The target was the HalOD1 output domain-containing protein from Halorussus.

Target sequence: MNNGRATGGGGVDWEFEVVGERPSETVVHAVSEVHECEPVELPPLNDALDPDALDDLFGETVGGQSRHGGHLVFEYADCLVTVLGGEKIRIEETD

Starting binder sequence: MDEYIELKKEIILREIEKIIGPDSPIGKFIERVIKKSDDYDFQYDPENNELMITIGKIKFILDLN

Here is the predicted structure of the unmutated complex.
């Protein structure tokens, strides 16, 4: 099962690829794997940020070109979540 | 009664649109997140040419290079 874990990275870092799903869905699934729980056990993503806004920011771009590198960092469910250009999601647990 | 706060948000959004262009997904994201929070800040780091936007606990880092 390929979860896109980081190789040679820090021991607390988790990395997931955004493939075939909306970024908001990938965030919830990724955090649920970090906590080893079901997605329904997590707080709503909307408590941290607007999931539709996240999907609009990093979702499908029709003919669009990104000239600027960008990443979004926010806290969700005791994790520090970093969304890298809509392709990868990096997670670090916070205490 | 919150007209002053809304004016400040509009000014910030217009400045960001000048940097990243109109109808940018980044601008739309910031607008929607700012509506949920009155605690925002942004700063420009000239050494790295980065724009850092903090809205509540959300941080967006834009590389302008």
């Amino acid at each position: 099962m390929n979860n896109g874990r980081a190789t040679g990275g820090g021991g607390v870092d988790w990395e997931f690829e955004v493939v075939g799903e909306r970024p908001s869905e990938t965030v919830v699934h990724a955090v649920s794997e970090v906590h080893e729980c079901e997605p329904v056990e997590l707080p709503p993503l909307n408590d941290a940020l607007d999931p539709d806004a996240l999907d609009d920011l990093f979702g499908e771009t029709v003919g669009g070109q990104s000239r600027h590198g960008g990443h979004l960092v926010f806290e969700y469910a005791d994790c520090l979540v970093t969304v890298l250009g809509g392709e990868k999601i990096r997670i670090e647990e916070t205490d | 009664m919150d007209e002053y706060i809304e004016l400040k948000k509009e000014i910030i959004l217009r400045e960001i649109e000048k940097i990243i262009g109109p109808d940018s997904p980044i601008g739309k994201f910031i607008e929607r997140v700012i509506k949920k929070s009155d605690d925002y800040d942004f700063q420009y780091d000239p050494e790295n040419n980065e724009l850092m936007i903090t809205i509540g606990k959300i941080k967006f880092i834009l590389d302008l290079n």

All structures and outcomes were computed, with each effect scored on a predicted interface and none confirmed by experiment.

## Variant 1: Phe29 and Ile58

The binder swaps Phe29→Ile, in helix 2, and Ile58→Met, in strand 3, gave a design inferior by the score to the starting sequence, which remained the reference (the best design so far). Phe29 had rested against target Ala53, Leu57 and Leu72, and Ile58 against target Leu72 and Phe74. With both hydrophobic contacts altered, the binder could not be placed reliably, and neither swap could be singled out as the cause.

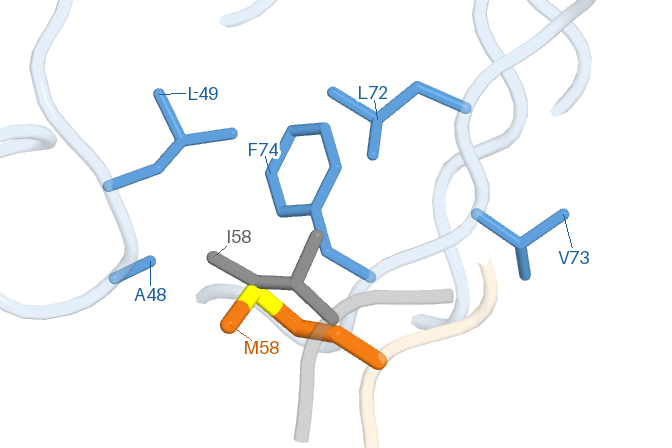
Binder Ile58→Met near target Leu49, Leu72 and Phe74, with the old side chain in gray, the new one in orange and target residues in blue. Only one of the repeated predictions is pictured each time, with dashes for its possible hydrogen bonds; a bond that most other predictions lack is treated as absent in the text.

## Variant 2: Aromatics at positions 29 and 58

Pairing Phe29→Tyr with Ile58→Phe in the binder was predicted to destabilize the complex and was not retained. Both original residues had met target Leu72, and no dependable pose emerged for their replacements. The tyrosine hydroxyl may have been costly to bury, or the ring at position 58 may have fitted poorly beside target Phe74.

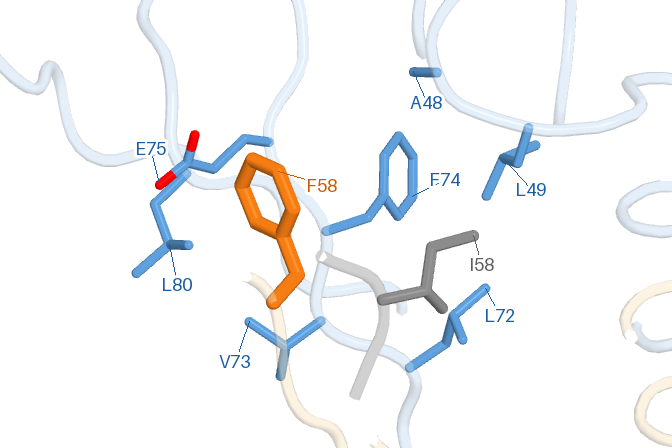
Binder Ile58→Phe near target Leu49, Leu72 and Phe74, with the variant superimposed on the earlier design's pose.

## Variant 3: Pro25 and Leu62

Pro25→Gly in binder helix 2 and Leu62→Asp in strand 3 were together predicted to be harmless, without displacing the reference. Glycine, like proline, only grazed target Asp56 and Leu57. Whereas Leu62 had brushed target His68 and Gly69, Asp62 lay against His68 and Gly70 and hydrogen-bonded to the Gly70 backbone. Binder Lys28 also reached target Asp56, but binder Asp63 lost its packing against target Gly69, so gains and losses may have cancelled.

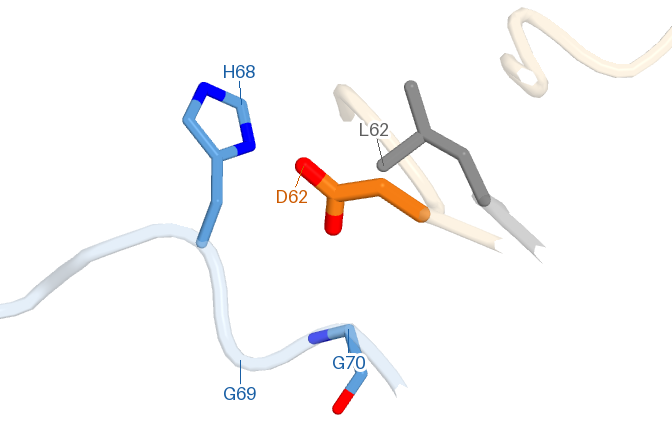
Binder Leu62→Asp beside target His68, Gly69 and Gly70.

## Variant 4: Phe60 and Leu64

The modelled interface neither improved nor deteriorated with binder Phe60→Met and Leu64→Gln, and the reference stood. In strand 3, Phe60 had touched target Leu57, His71 and Leu72, while methionine kept only Leu72. Loop position 64 made no lasting contact in either form. The aromatic ring at position 60 therefore appeared dispensable.

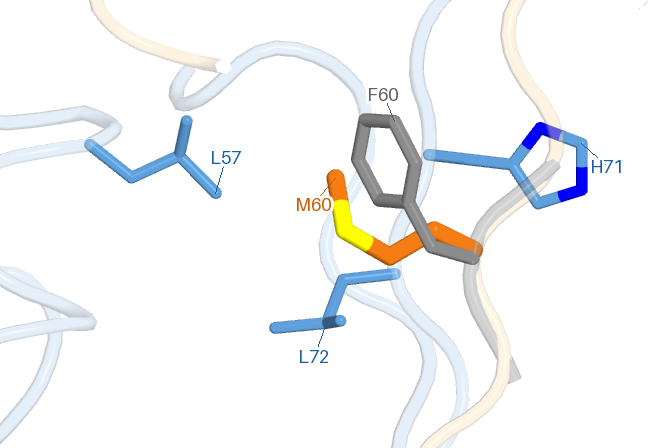
Binder Phe60→Met with target Leu57, His71 and Leu72.

## Variant 5: Methionine at position 29

With Phe29→Met alone, the binder was predicted to bind worse, and the swap was dropped. The packing against target Ala53, Leu57 and Leu72 gave way to an uncertain placement. Because methionine is also nonpolar, the result suggested that this patch favored the broad, rigid face of a phenyl ring over a flexible chain.

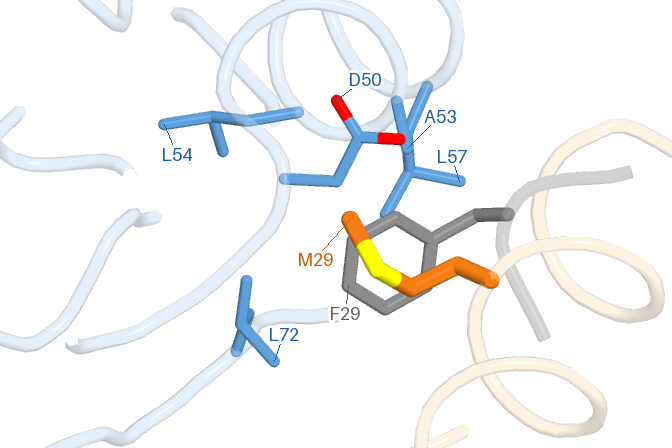
Binder Phe29→Met among target Ala53, Leu54, Leu57 and Leu72.

## Variant 6: Ile58 and Asp63

Two swaps in binder strand 3, Ile58→Leu and Asp63→Gln, were jointly predicted to be harmful and were discarded. Ile58 had contacted target Leu72 and Phe74, while Asp63 had lain against target Gly69 and shared a backbone hydrogen bond with it. Shifted branching at one site or lost charge at the other might have mattered, but the variant had no reliable pose from which to judge.

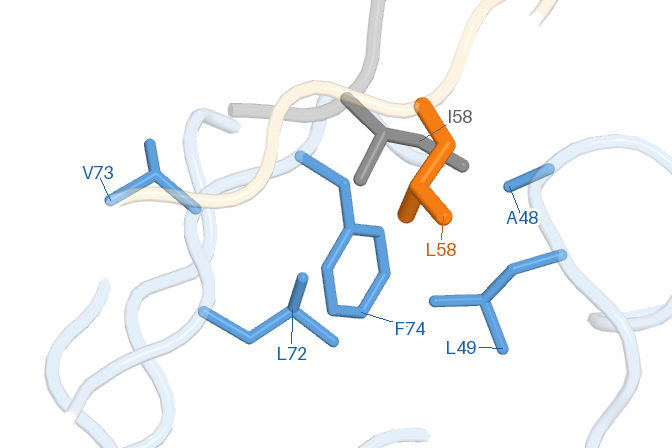
Binder Ile58→Leu near target Leu49, Leu72 and Phe74.

## Variant 7: Phe29 and Leu64

When binder Phe29→His was combined with Leu64→Phe, the modelled interface deteriorated, leaving the reference unchanged. The new contacts could not be established. Phe29 had occupied a hydrophobic patch of the target and Leu64 had made no stable contact, so histidine was the likelier cause, although this pair could not prove it.

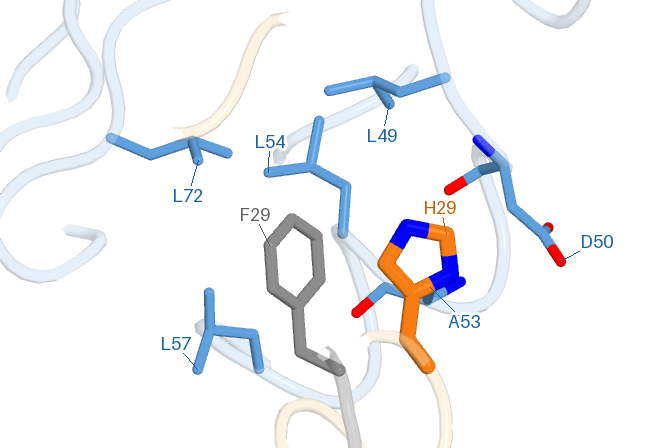
Binder Phe29→His near target Ala53, Leu57 and Leu72, with the variant overlaid on the earlier design's pose.

## Variant 8: Lys28 and Ile61

A binder carrying Lys28→Ser and Ile61→Val was about equal to the reference by the score and was not adopted. Neither residue at helix 2 position 28 engaged the target consistently. In strand 3, valine preserved both the packing and the backbone hydrogen bond of isoleucine with target His71. Both side chains are β-branched and suit a strand, which probably explained the tolerance.

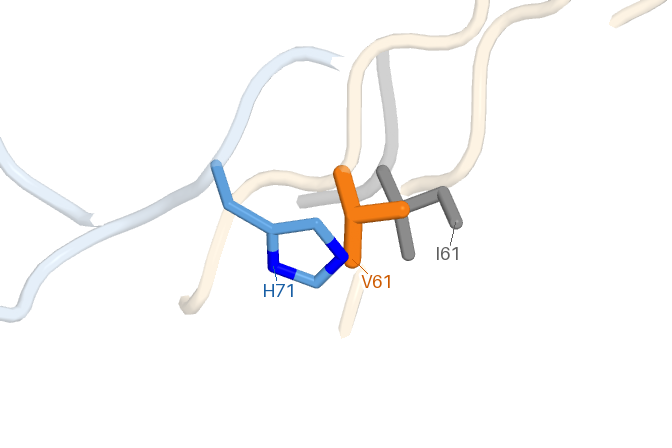
Binder Ile61→Val beside target His71.

## Variant 9: Histidine alone at position 29

On its own, binder Phe29→His was predicted to destabilize the complex and was rejected. Again no clear pose emerged, showing that the earlier swap at position 64 was not needed for a loss. Histidine retained a flat ring, but a smaller and more polar one, presumably a poor partner for target Ala53, Leu57 and Leu72.

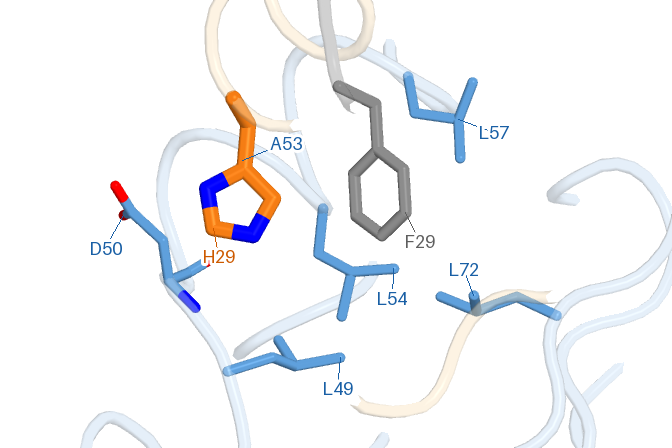
The single binder swap Phe29→His, placed on the earlier design's pose, with target Ala53, Leu54, Leu57 and Leu72.

## Variant 10: Arg32

Arg32→His, in binder helix 2, was inferior by the score and was not kept. Arginine had leaned on target Ala53 and formed a salt bridge with target Asp56, whereas the histidine variant could not be positioned with confidence. Being shorter and mostly uncharged at neutral pH, histidine probably could not supply the same ionic pairing.

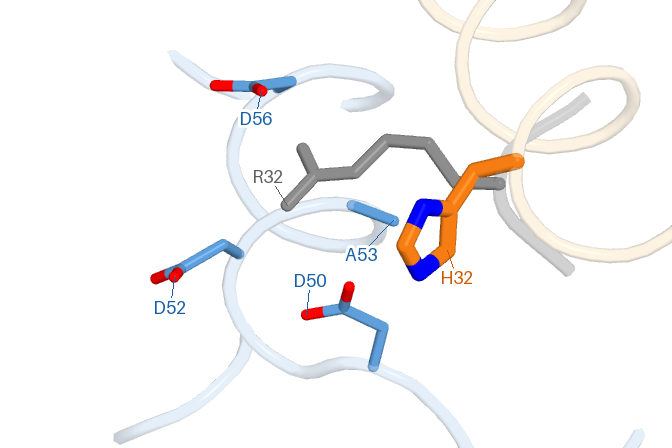
Binder Arg32→His, superimposed on the earlier design's pose, near target Asp50, Asp52, Ala53 and Asp56.

## Variant 11: Leucine at position 60

With Phe60→Leu alone, the binder was predicted to bind better and became the new reference. Leucine retained the contact with target Leu72 but gave up those with Leu57 and His71, so the contacts did not explain the gain. Its compact shape may have fitted beside the paired strands more easily than phenylalanine, with less flexibility to lose than methionine.

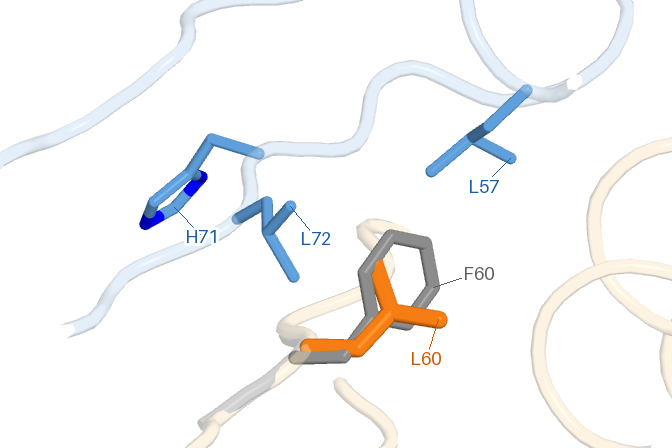
Binder Phe60→Leu with target Leu57, His71 and Leu72.

## Variant 12: Ile20, Glu47, Lys59 and Asp63

Adding Ile20→Val, Glu47→Lys, Lys59→Arg and Asp63→Asn to the binder left predicted binding about the same, and none was carried forward. Position 20 in helix 1 and loop position 47 had no persistent target contact. Arg59 kept the hydrogen bond to target Val73, as expected for a bond between backbones. Asn63 lost the bond and packing with target Gly69 and only skimmed His68, while binder Arg32 gained contact with target Asp52.

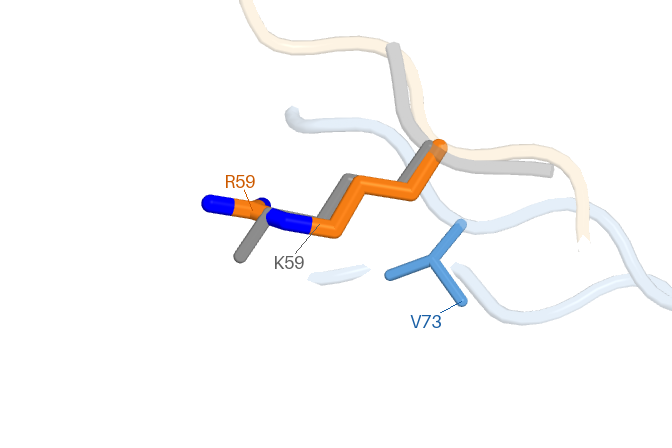
Binder Lys59→Arg beside target Val73.

## Variant 13: Val33

The swap Val33→Met in binder helix 2 was predicted to be harmless but offered no advantage, so the reference was kept. Valine had lacked a steady partner, and the longer methionine reached only the fringes of target Asp50 and Ala53, apparently too lightly to matter.

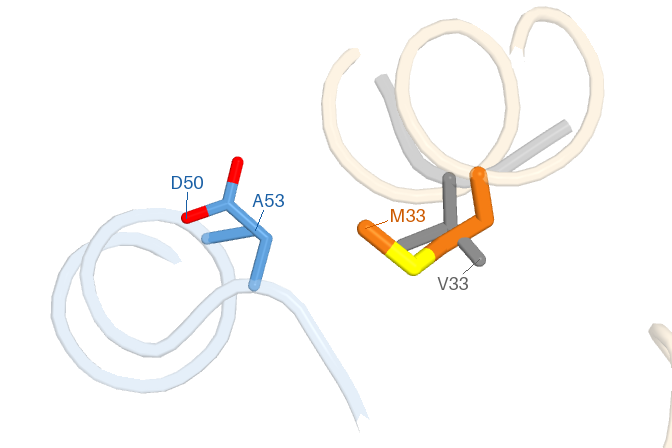
Binder Val33→Met near target Asp50 and Ala53.

## Variant 14: Histidine at position 29 with Leu60

Introduced into the Leu60 reference, binder Phe29→His was predicted to be harmful and was set aside. Here phenylalanine had contacted target Ala53, Leu54, Leu57 and Leu72, and histidine held none of them. Binder Arg32 also lost its packing against target Ala53 and its salt bridge to Asp56, although binder Pro25 now met that aspartate. The phenyl ring thus seemed to help position helix 2 as a whole.

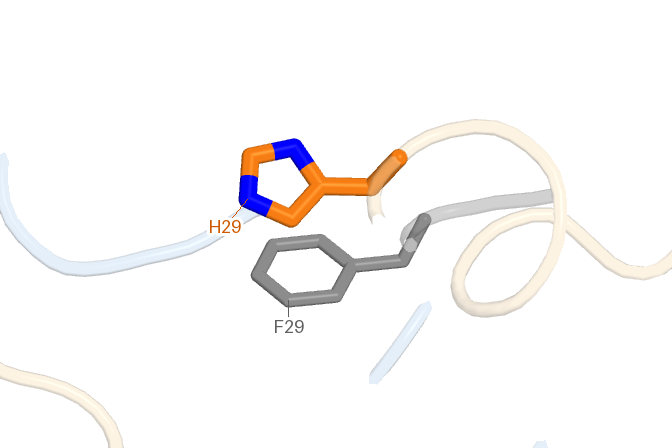
Binder Phe29→His, with the old binder overlaid on the new pose and no target residue near enough to be drawn.

## Variant 15: Asp63 and Leu64

Binder Asp63→Leu with Leu64→Tyr was comparable to the reference by the score and did not replace it. Leu63 exchanged the backbone bond and packing with target Gly69 for glancing contact with His68 and Gly69. Tyr64, like leucine, found no regular partner, and binder Arg32 picked up target Asp52. As in variant 12, the bond at this end of strand 3 appeared expendable.

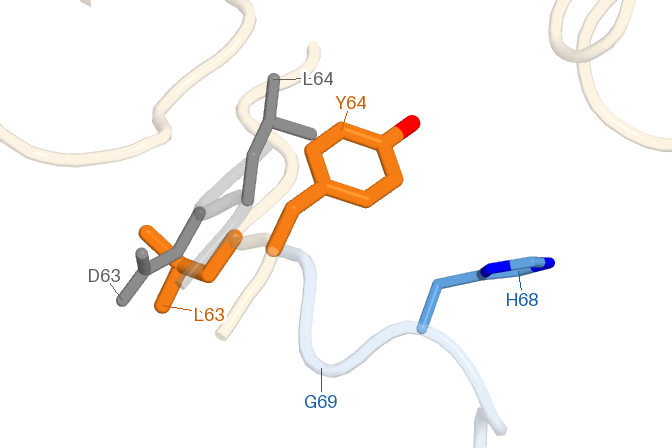
Binder Asp63→Leu and Leu64→Tyr with target His68 and Gly69.

## Variant 16: Ile58 and Lys59

Two swaps in binder strand 3, Ile58→Met and Lys59→Val, were predicted to stabilize the complex, and both entered the reference. In the preceding reference, Ile58 had rested only on target Leu49, whereas methionine spanned Leu49, Leu72 and Phe74. Val59 maintained the backbone bond to target Val73, and binder Leu60 took over from binder Ile26 in packing against target Leu57.

Methionine's reach and valine's preference for strands could each have contributed. Met58 had also appeared in variant 1, which hinted that losing Phe29 caused that setback, though the backgrounds differed.

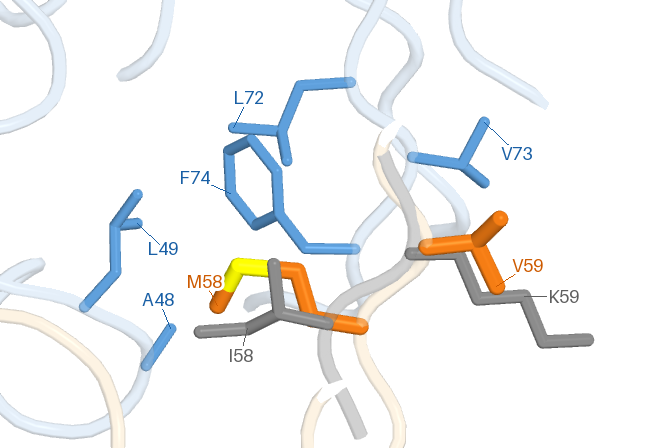
Binder Ile58→Met and Lys59→Val with target Leu49, Leu72, Val73 and Phe74.

## Variant 17: Ser24, Ile26, Val33 and Ile61

With binder Ser24→Asp, Ile26→Ala, Val33→Asn and Ile61→Val, the modelled interface improved, and this variant became the reference. Unlike serine, Asp24 engaged the target from its loop, forming a salt bridge with Arg67. In helix 2, Ala26 kept a faint contact with target Leu57 and added one with Arg67, while Asn33 gave up the packing that valine had by then acquired against target Leu49. Val61 preserved the interactions with target His71.

Elsewhere, binder Leu62 settled against target Arg67, binder Leu60 lost target Leu57, and binder Arg32 left target Ala53 and Asp56, pairing with Asp50 in the new model. The contacts around Arg67 offered a plausible explanation for the gain, but no swap was isolated.

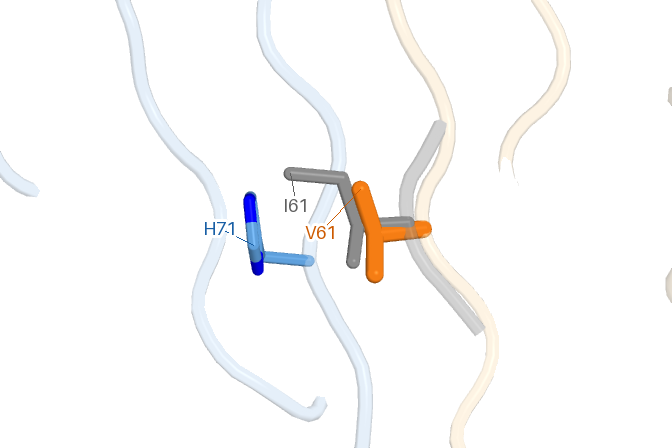
Binder Ile61→Val next to target His71.

## Variant 18: Lys28 and Arg32

Lys28→Gly and Arg32→Lys, both in binder helix 2, were together predicted to be helpful and passed into the reference. Position 28 had no sustained target contact before or after. Lys32 kept the salt bridge to target Asp50 and also packed against that residue, while binder Pro25 gained contact with target Asp56. Lysine, unlike histidine, preserved the positive charge and may have fitted this acidic surface more closely than arginine, although a contribution from glycine could not be excluded.

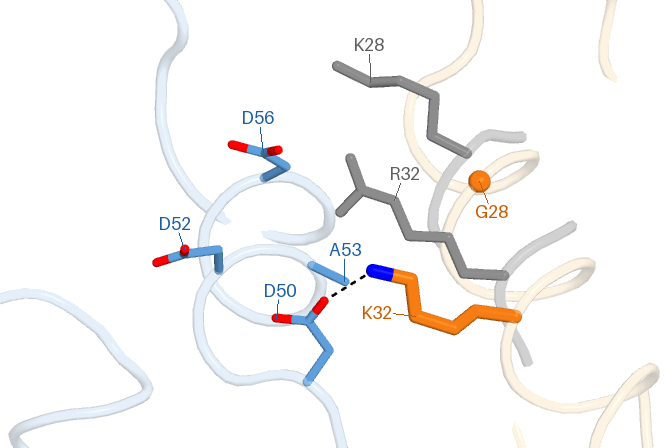
Binder Arg32→Lys and Lys28→Gly with target Asp50, Asp52, Ala53 and Asp56.

## Variant 19: Pro25 and Asp41

A binder with Pro25→Asp in helix 2 and Asp41→Ser in strand 1 was predicted to bind worse, and neither swap was retained. Proline had sat against target Asp56, which the new aspartate scarcely reached, and binder Phe29 lost contact with target Leu54. Position 41 had no steady contact in either form. Repulsion between the aspartates or loss of proline's rigidity may have been responsible, although glycine had been tolerated here in variant 3 and an indirect effect of Ser41 remained possible.

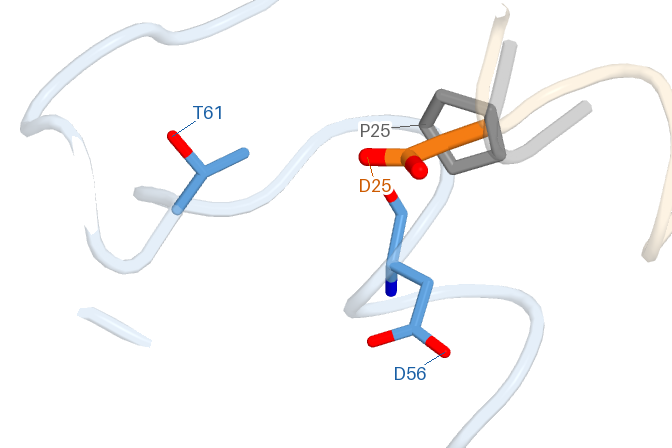
Binder Pro25→Asp near target Asp56 and Thr61.

## The resulting design and the target's preferences

The best design was variant 18, which was far superior to the start by the score and had a confidently predicted interface. It carried Ser24→Asp, Ile26→Ala, Lys28→Gly, Arg32→Lys, Val33→Asn, Ile58→Met, Lys59→Val, Phe60→Leu and Ile61→Val.

Final binder sequence: MDEYIELKKEIILREIEKIIGPDDPAGGFIEKNIKKSDDYDFQYDPENNELMITIGKMVLVLDLN

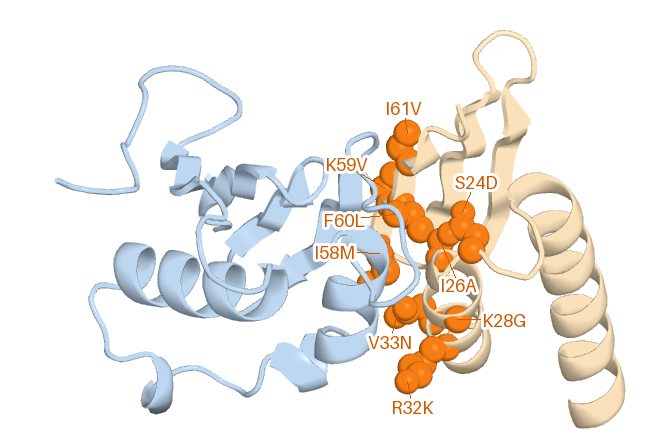
The whole final complex, with the target in pale blue, the binder in pale orange and side chains that differ from the start as orange spheres.

The predictions favored a hydrophobic center built around binder Phe29, which finally contacted target Leu49, Ala53, Leu54, Leu57 and Leu72. Beside it, they favored nonaromatic, nonpolar side chains on binder strand 3: Met58 against target Leu49, Leu72 and Phe74, and Leu60 against target Leu57 and Leu72. Binder positions 59 and 61 paired through their backbones with target Val73 and His71, a role that suited valine but tolerated other residues.

Around this center, the favored design offered complementary charges, with binder Asp24, Lys32 and Lys57 meeting target Arg67, Asp50 and Glu75, respectively. Binder Pro25, Leu62 and Asp63 added packing against target Asp56, Arg67 and Gly69. Of the retained swaps, only Phe60→Leu was tested alone, so the others were supported only in combination.

The predictions argued most consistently against replacing binder Phe29, whether with an aliphatic chain or a more polar ring. They also disfavored trading the long, positive side chain at binder position 32 for histidine and, less certainly, placing an acidic residue at position 25 opposite target Asp56.